# Mutational analysis of a minibinder against a bacterial CheW-like protein

The minibinder covered a surface of a bacterial CheW-like domain-containing protein formed mainly by β-strands, with a short helical stretch and neighboring loops. This surface combined aliphatic side chains with polar and basic ones.

Target sequence: MDEVRIMDEQKRNASLNRPVERDTTQFIVTQLGGEQYGIDIKYISNIIRMSKITRVPKVPDYIKGVINVRGVVIPTISLRLKMGLPEDEVTKKTRIIILTLEQHESIGVLVDEVKEVVTLDEEHIERMGYEKDDKERYLSGVGKSDGKLISLLDITSVLAEVVDV

Starting binder sequence (87 residues): DEELFDLELEYFDMEYFMEKLKELQEIRPLSAKEIYDLFINWFRKDEEGDDGFESDLTVNAFYLSYNIKKEFGKELGEEFEEIFKSN

Predicted complex (target, then binder):
Amino acid sequence: MDEVRIMDEQKRNASLNRPVERDTTQFIVTQLGGEQYGIDIKYISNIIRMSKITRVPKVPDYIKGVINVRGVVIPTISLRLKMGLPEDEVTKKTRIIILTLEQHESIGVLVDEVKEVVTLDEEHIERMGYEKDDKERYLSGVGKSDGKLISLLDITSVLAEVVDV
Amino acid sequence: DEELFDLELEYFDMEYFMEKLKELQEIRPLSAKEIYDLFINWFRKDEEGDDGFESDLTVNAFYLSYNIKKEFGKELGEEFEEIFKSN
């Protein structure tokens, strides 16, 4: 009986040592300019096509205005402008991703295109502290999928100034 | 039932789809195949020769799978995902 009990404990400990897939995160991969950006799917409440954006006066340029989604008015921003990229060129592939932070109102963000959903484990995510805020101040890390690098957005940082208004 | 979904919205709307699916699941739980059929039928109405339709379909299918797993359990969402991948 002692050998069976010891084997059972080793099996439980081996589950702690085996390759682990339980610590994974799903990202919706979007295009912004020439690069791909991942958005953690947990922040997303909707993905919609371009709709008429009603301009709002006296706001930063990256705030494009508001949209109406089934009667709900949602502020909409340009991720390109927020990231310091050239202004959006709206096409048939342009999408608005509706993001919702816990206990905050929803914010729409324009992306050039939605590409795919990837599931990444910790082995494929390089999360690093950022030294200075330049292009990387809105990133939480870099993901690797099928030989491609995906810049992972830190949604809290991206939306910080918008939700605090 | 497919008639229980009022799909007159201009484009596919995940929040609306999930609201109606939750209502339906309380009355008569749907199988993964039935959810797949409702999704495909609505999403196809959304499309009119649009660039990026295949990417939209694939992204929304996996996004729907995520929401099904969250609301109704892992097994149902994985079943939906398998059906989508098979078709």

All structures and outcomes were computed predictions, and binding was never measured. Each candidate was made from, and compared with, the baseline, meaning the best design up to that point.

## 1. Candidate L7Q/Y63L

L7Q/Y63L was a far better predicted binder than the starting design and became the baseline. Binder loop position 7 made no steady target contact with either side chain. On binder helix 3, Leu63 kept the tyrosine's packing against target Ile41, Ile44 and Ile47 but gave up its hydrogen bonds to the target backbone. Binder Glu15 gained hydrogen bonds to target Ser45 and Asn46. Leucine may have suited the isoleucine patch better, although neither mutation was tested alone.

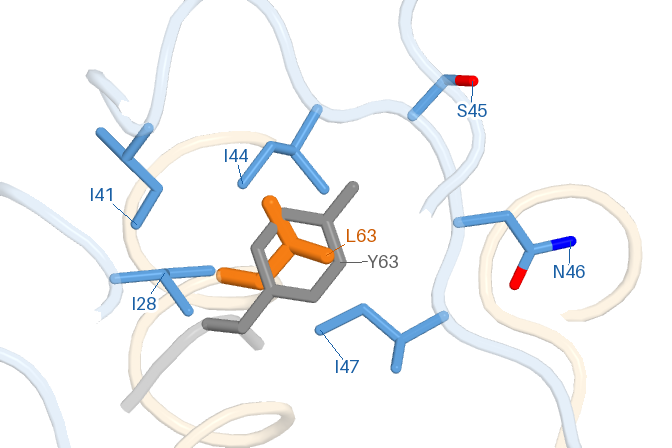
Y63L, with the old side chain in gray, the new one in orange and target residues, including Ile41, Ile44 and Ile47, in blue. Only one of the repeated predictions is pictured each time, with dashes for its possible hydrogen bonds; the text goes by what most predictions agree on, which may be fewer bonds.

## 2. Candidate D51E/F62Y

D51E/F62Y left predicted binding about the same and was not kept. Binder loop residue Glu51 still touched target Lys93, adding contact with Lys92 and a backbone hydrogen bond to Arg95. On binder helix 3, Tyr62 rested against target Val117, as phenylalanine had.

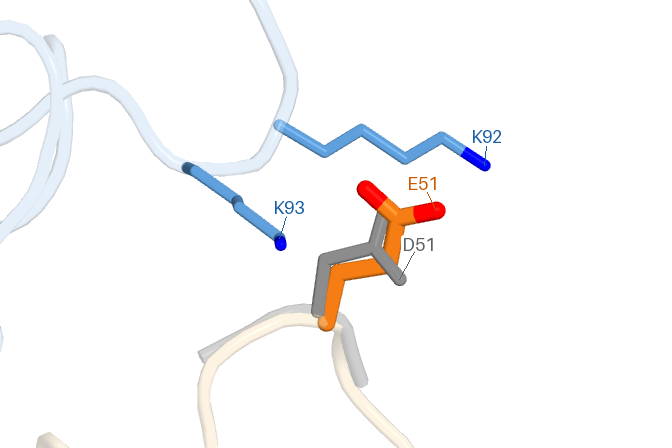
D51E beside target Lys92 and Lys93.

## 3. Candidate F12L/D13H

F12L/D13H was predicted to diminish binding and was dropped. Binder loop residue Asp13 had formed a hydrogen bond with target Asn46 and a salt bridge with Arg70, whereas histidine only lay against Val69 and Arg70. Binder position 12 grazed the target before and after. Losing either the charge or the phenyl ring could have been responsible.

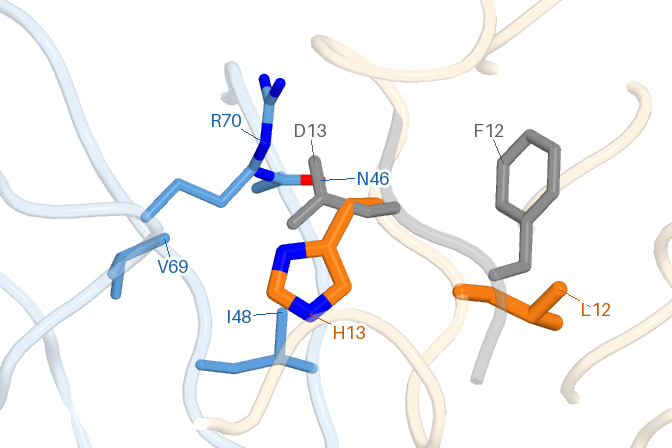
F12L/D13H near target Asn46, Ile48, Val69 and Arg70.

## 4. Candidate D13E/D46M

With D13E/D46M, predicted binding hardly moved, and the baseline stood. Binder Glu13 kept the salt bridge to target Arg70 but lost the hydrogen bond to Asn46, suggesting that this bond was dispensable. On binder helix 2, Met46 lacked even the aspartate's marginal contact with target Arg49.

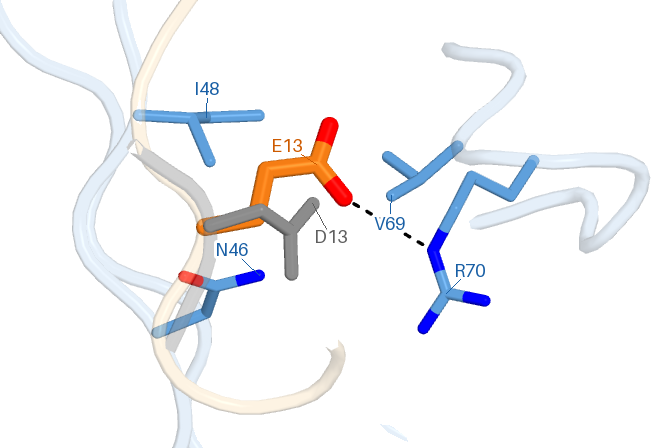
D13E with target Asn46 and Arg70.

## 5. Candidate D51Q/F62Y

D51Q/F62Y made no appreciable difference to predicted binding and was set aside. Binder Gln51 made the same contacts as glutamate in candidate 2, and Tyr62 again met target Val117. A negative charge at binder position 51 therefore seemed unnecessary, despite the nearby target lysines.

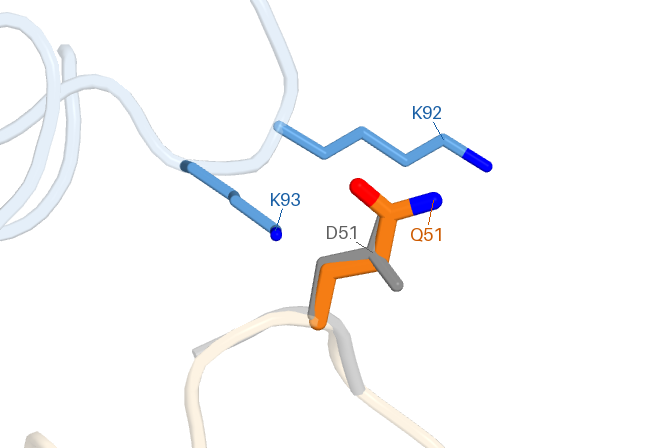
D51Q beside target Lys92 and Lys93.

## 6. Candidate G52W/F62I

G52W/F62I was roughly level with the baseline in predicted binding and did not replace it. Where binder loop residue Gly52 had only brushed the target, tryptophan lay against target Ile48, Arg49 and Arg95. Binder Ile62 retained contact with target Val117. Losses elsewhere, including the salt bridge from binder Asp56 to target Arg49, may have offset the added packing.

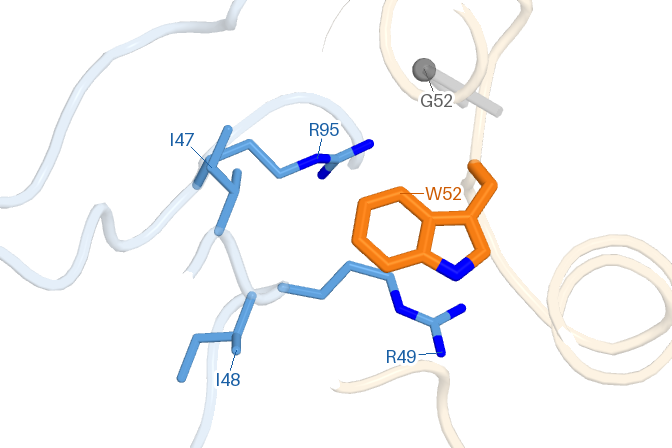
G52W near target Ile48, Arg49 and Arg95, with the old binder superimposed on the new pose.

## 7. Candidate V59L/F62Y

V59L/F62Y gave a poorer predicted binder and was discarded. On binder helix 3, Val59 had nestled among target Ile28, Val114, Glu116 and Val117, but leucine reached only Val114 and Glu116. Binder Ser55 also lost its hold on target Lys115. Since F62Y was tolerated in other pairings, a poor fit of the longer leucine was the likelier cause.

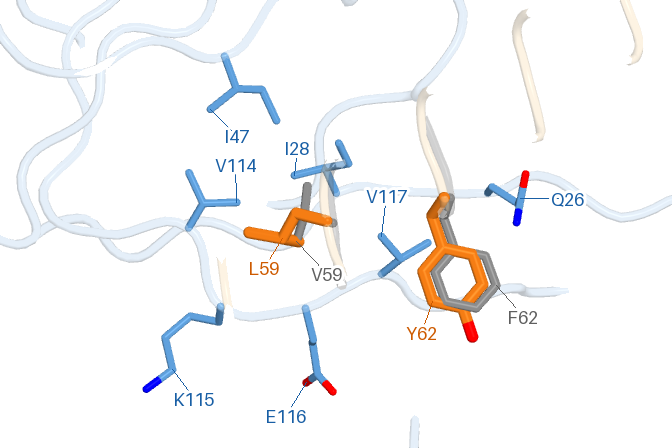
V59L/F62Y against target Ile28, Val114, Glu116 and Val117.

## 8. Candidate F12I/D13E

F12I/D13E was predicted to diminish binding, so the baseline remained. Binder Ile12 made only glancing contacts, and Glu13 lost both the salt bridge to target Arg70 and the hydrogen bond to Asn46. Because D13E was tolerated in candidate 4, binder Phe12 may have helped position this loop despite scarcely touching the target.

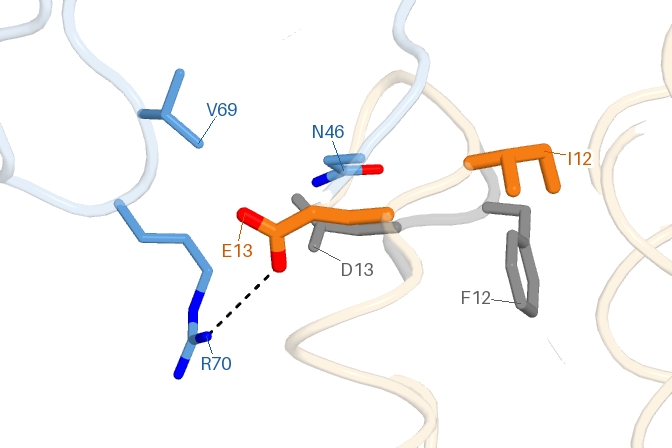
F12I/D13E near target Asn46, Val69 and Arg70.

## 9. Candidate M14T/L63I

M14T/L63I was a poorer predicted binder and was not retained. On binder helix 1, Thr14 kept the backbone hydrogen bond to target Asn46 but lost methionine's packing there. Binder Ile63 touched the same target isoleucines as leucine. Both new residues are β-branched, which helices tend to disfavor, but their effects could not be separated.

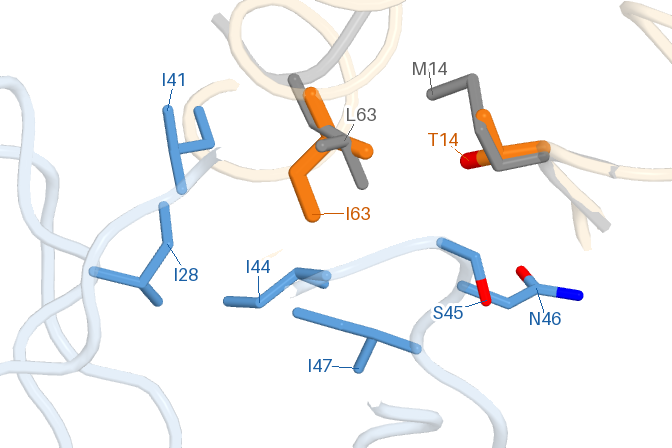
M14T/L63I with target Ile41, Ile44, Asn46 and Ile47.

## 10. Candidate D51E/D56G

Predicted binding was essentially unchanged by D51E/D56G, which was not adopted. Glycine at position 56 of binder helix 3 removed salt bridges to target Arg49 and Arg95. Binder Glu51 again added a backbone hydrogen bond to target Arg95, and binder Glu47 paired with target Arg49, possibly compensating.

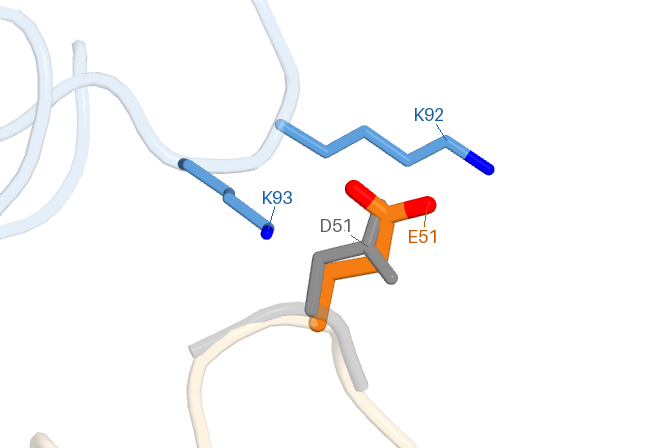
D51E next to target Lys92 and Lys93.

## 11. Candidate E19F/F62Y

E19F/F62Y had little effect on predicted binding, and the baseline held. On binder helix 1, Phe19 lost the glutamate's salt bridge to target Arg70 and found no steady contact, while binder Tyr62 stayed on target Val117. Binder Glu15 formed its own bridge to that arginine, suggesting that neighboring acids could substitute for one another.

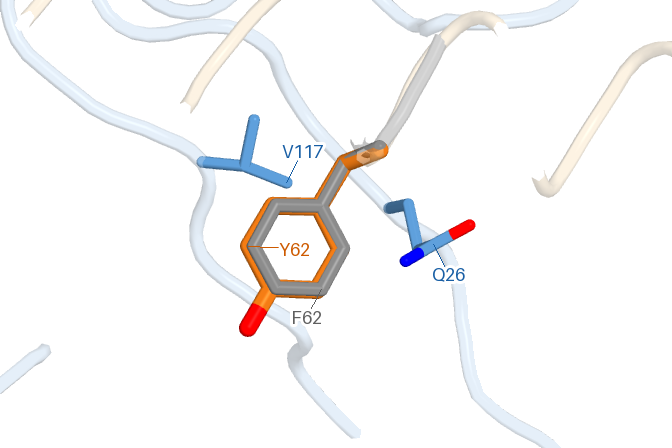
F62Y beside target Gln26 and Val117.

## 12. Candidate Y11D/Y16Q

Y11D/Y16Q was predicted to bind about as well as the baseline and was not carried forward. Binder loop residue Asp11 replaced packing against target Arg49 with a salt bridge, and Gln16, on binder helix 1, maintained contact with target Arg70. Binder Glu19 and Asp56 lost salt bridges, perhaps cancelling any gain.

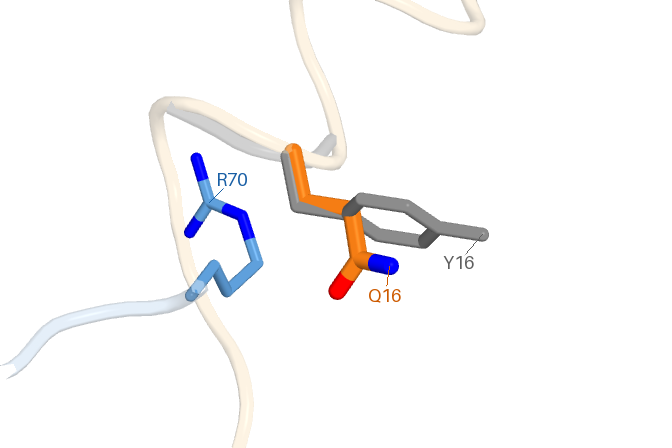
Y16Q beside target Arg70.

## 13. Candidate D13Y/Y66E

D13Y/Y66E produced a far poorer predicted binder and was rejected. Binder Tyr13 traded the aspartate's hydrogen bond and salt bridge for packing against target Asn46, Ile48 and Val69. On binder helix 3, Tyr66 had covered target Ile41 and Lys42, whereas glutamate touched only Ile41. Removing a charge beside arginine and placing one against isoleucine could both have been costly.

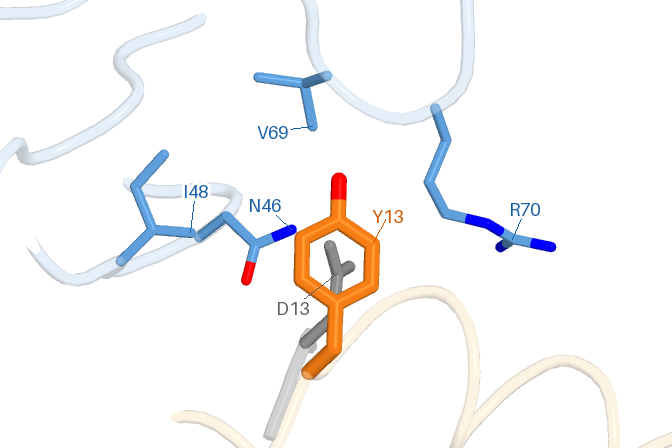
D13Y among target Asn46, Ile48, Val69 and Arg70.

## 14. Candidate D56K/Y66R

D56K/Y66R was predicted to diminish binding sharply and was dropped. Binder Lys56 lost the aspartate's salt bridges and brought a positive charge close to target Arg95. Binder Arg66 exchanged aromatic packing for hydrogen bonds to the backbone of target Ile41 and Ile44. As D56G had been tolerated, repulsion or loss of the tyrosine seemed likelier causes than the missing bridges.

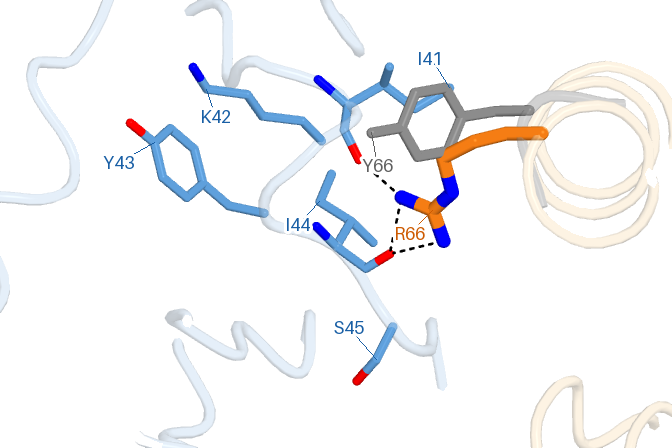
Y66R near target Ile41, Lys42 and Ile44.

## 15. Candidate D46L/D50E

D46L/D50E was predicted to boost binding and became the baseline. Binder Leu46 formed a backbone hydrogen bond to target Arg49, which aspartate had only skimmed. Binder loop residue Glu50 kept the salt bridge to that arginine and also lay against it, plausibly through its extra methylene. Binder Glu10 and Glu47 gained contacts there too. Closer enclosure of the arginine may explain the gain, though neither mutation was isolated.

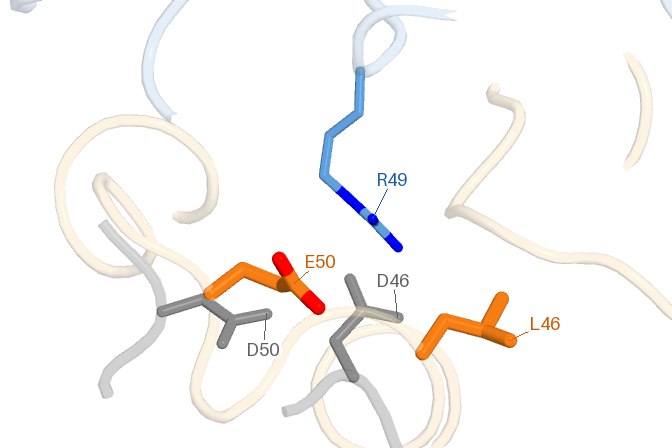
D46L/D50E around target Arg49.

## 16. Candidate F12N/L63R

Against the new baseline, F12N/L63R was a far poorer predicted binder and was discarded. Binder Asn12, like phenylalanine, hardly met the target. Binder Arg63 still touched the isoleucine patch, adding contact with target Asn46 and a hydrogen bond to the Ser45 backbone. A charge on this nonpolar surface was probably unfavorable, and losing binder Phe12 may have contributed.

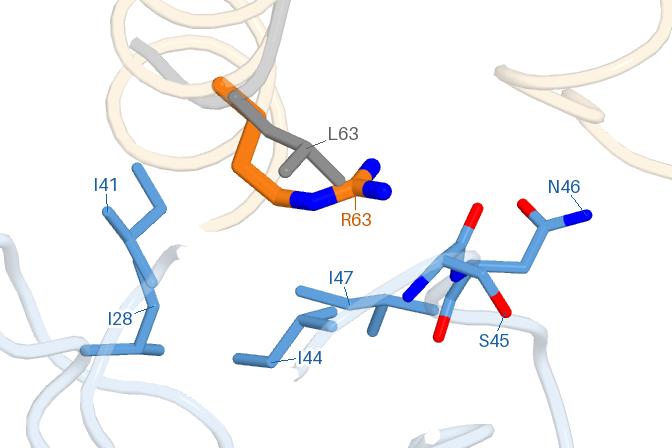
L63R against target Ile41, Ile44, Ser45 and Ile47.

## Final design and target preferences

The best design was candidate 15, which carried L7Q/D46L/D50E/Y63L and was a far better predicted binder than the start, with a confidently modelled interface.

Final binder sequence: DEELFDQELEYFDMEYFMEKLKELQEIRPLSAKEIYDLFINWFRKLEEGEDGFESDLTVNAFLLSYNIKKEFGKELGEEFEEIFKSN

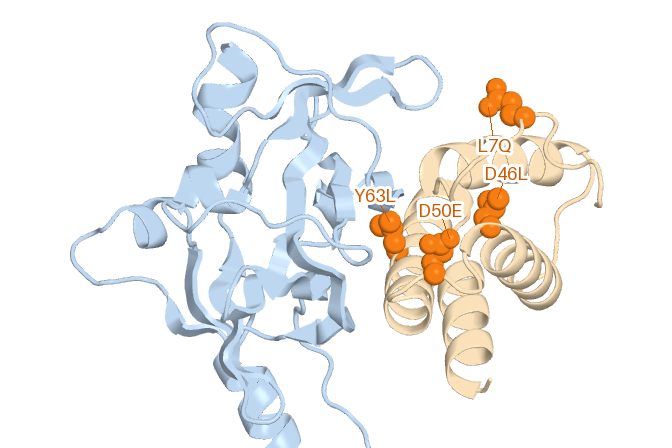
The final complex, with the target in pale blue, the binder in pale orange and side chains that differ from the start as orange spheres.

The predictions favored a nonpolar face on binder helix 3: compact Val59 against target Ile28, Val114 and Val117, Leu63 on target Ile41, Ile44 and Ile47, and aromatic Tyr66 over target Ile41 and Lys42. They also favored acidic partners for the target's arginines, chiefly binder Asp13 at target Arg70 and binder Glu50, together with Leu46, at target Arg49. Binder positions 51 and 62 tolerated different side chains, and extra contacts alone did not ensure a predicted gain.

Although mutations were only tested in pairs, the predictions argued against leucine at binder position 59, charge at 63 or 66, lysine at 56 and the M14T/L63I combination. Every candidate that replaced binder Phe12 or removed the acid at position 13 was also a poorer predicted binder.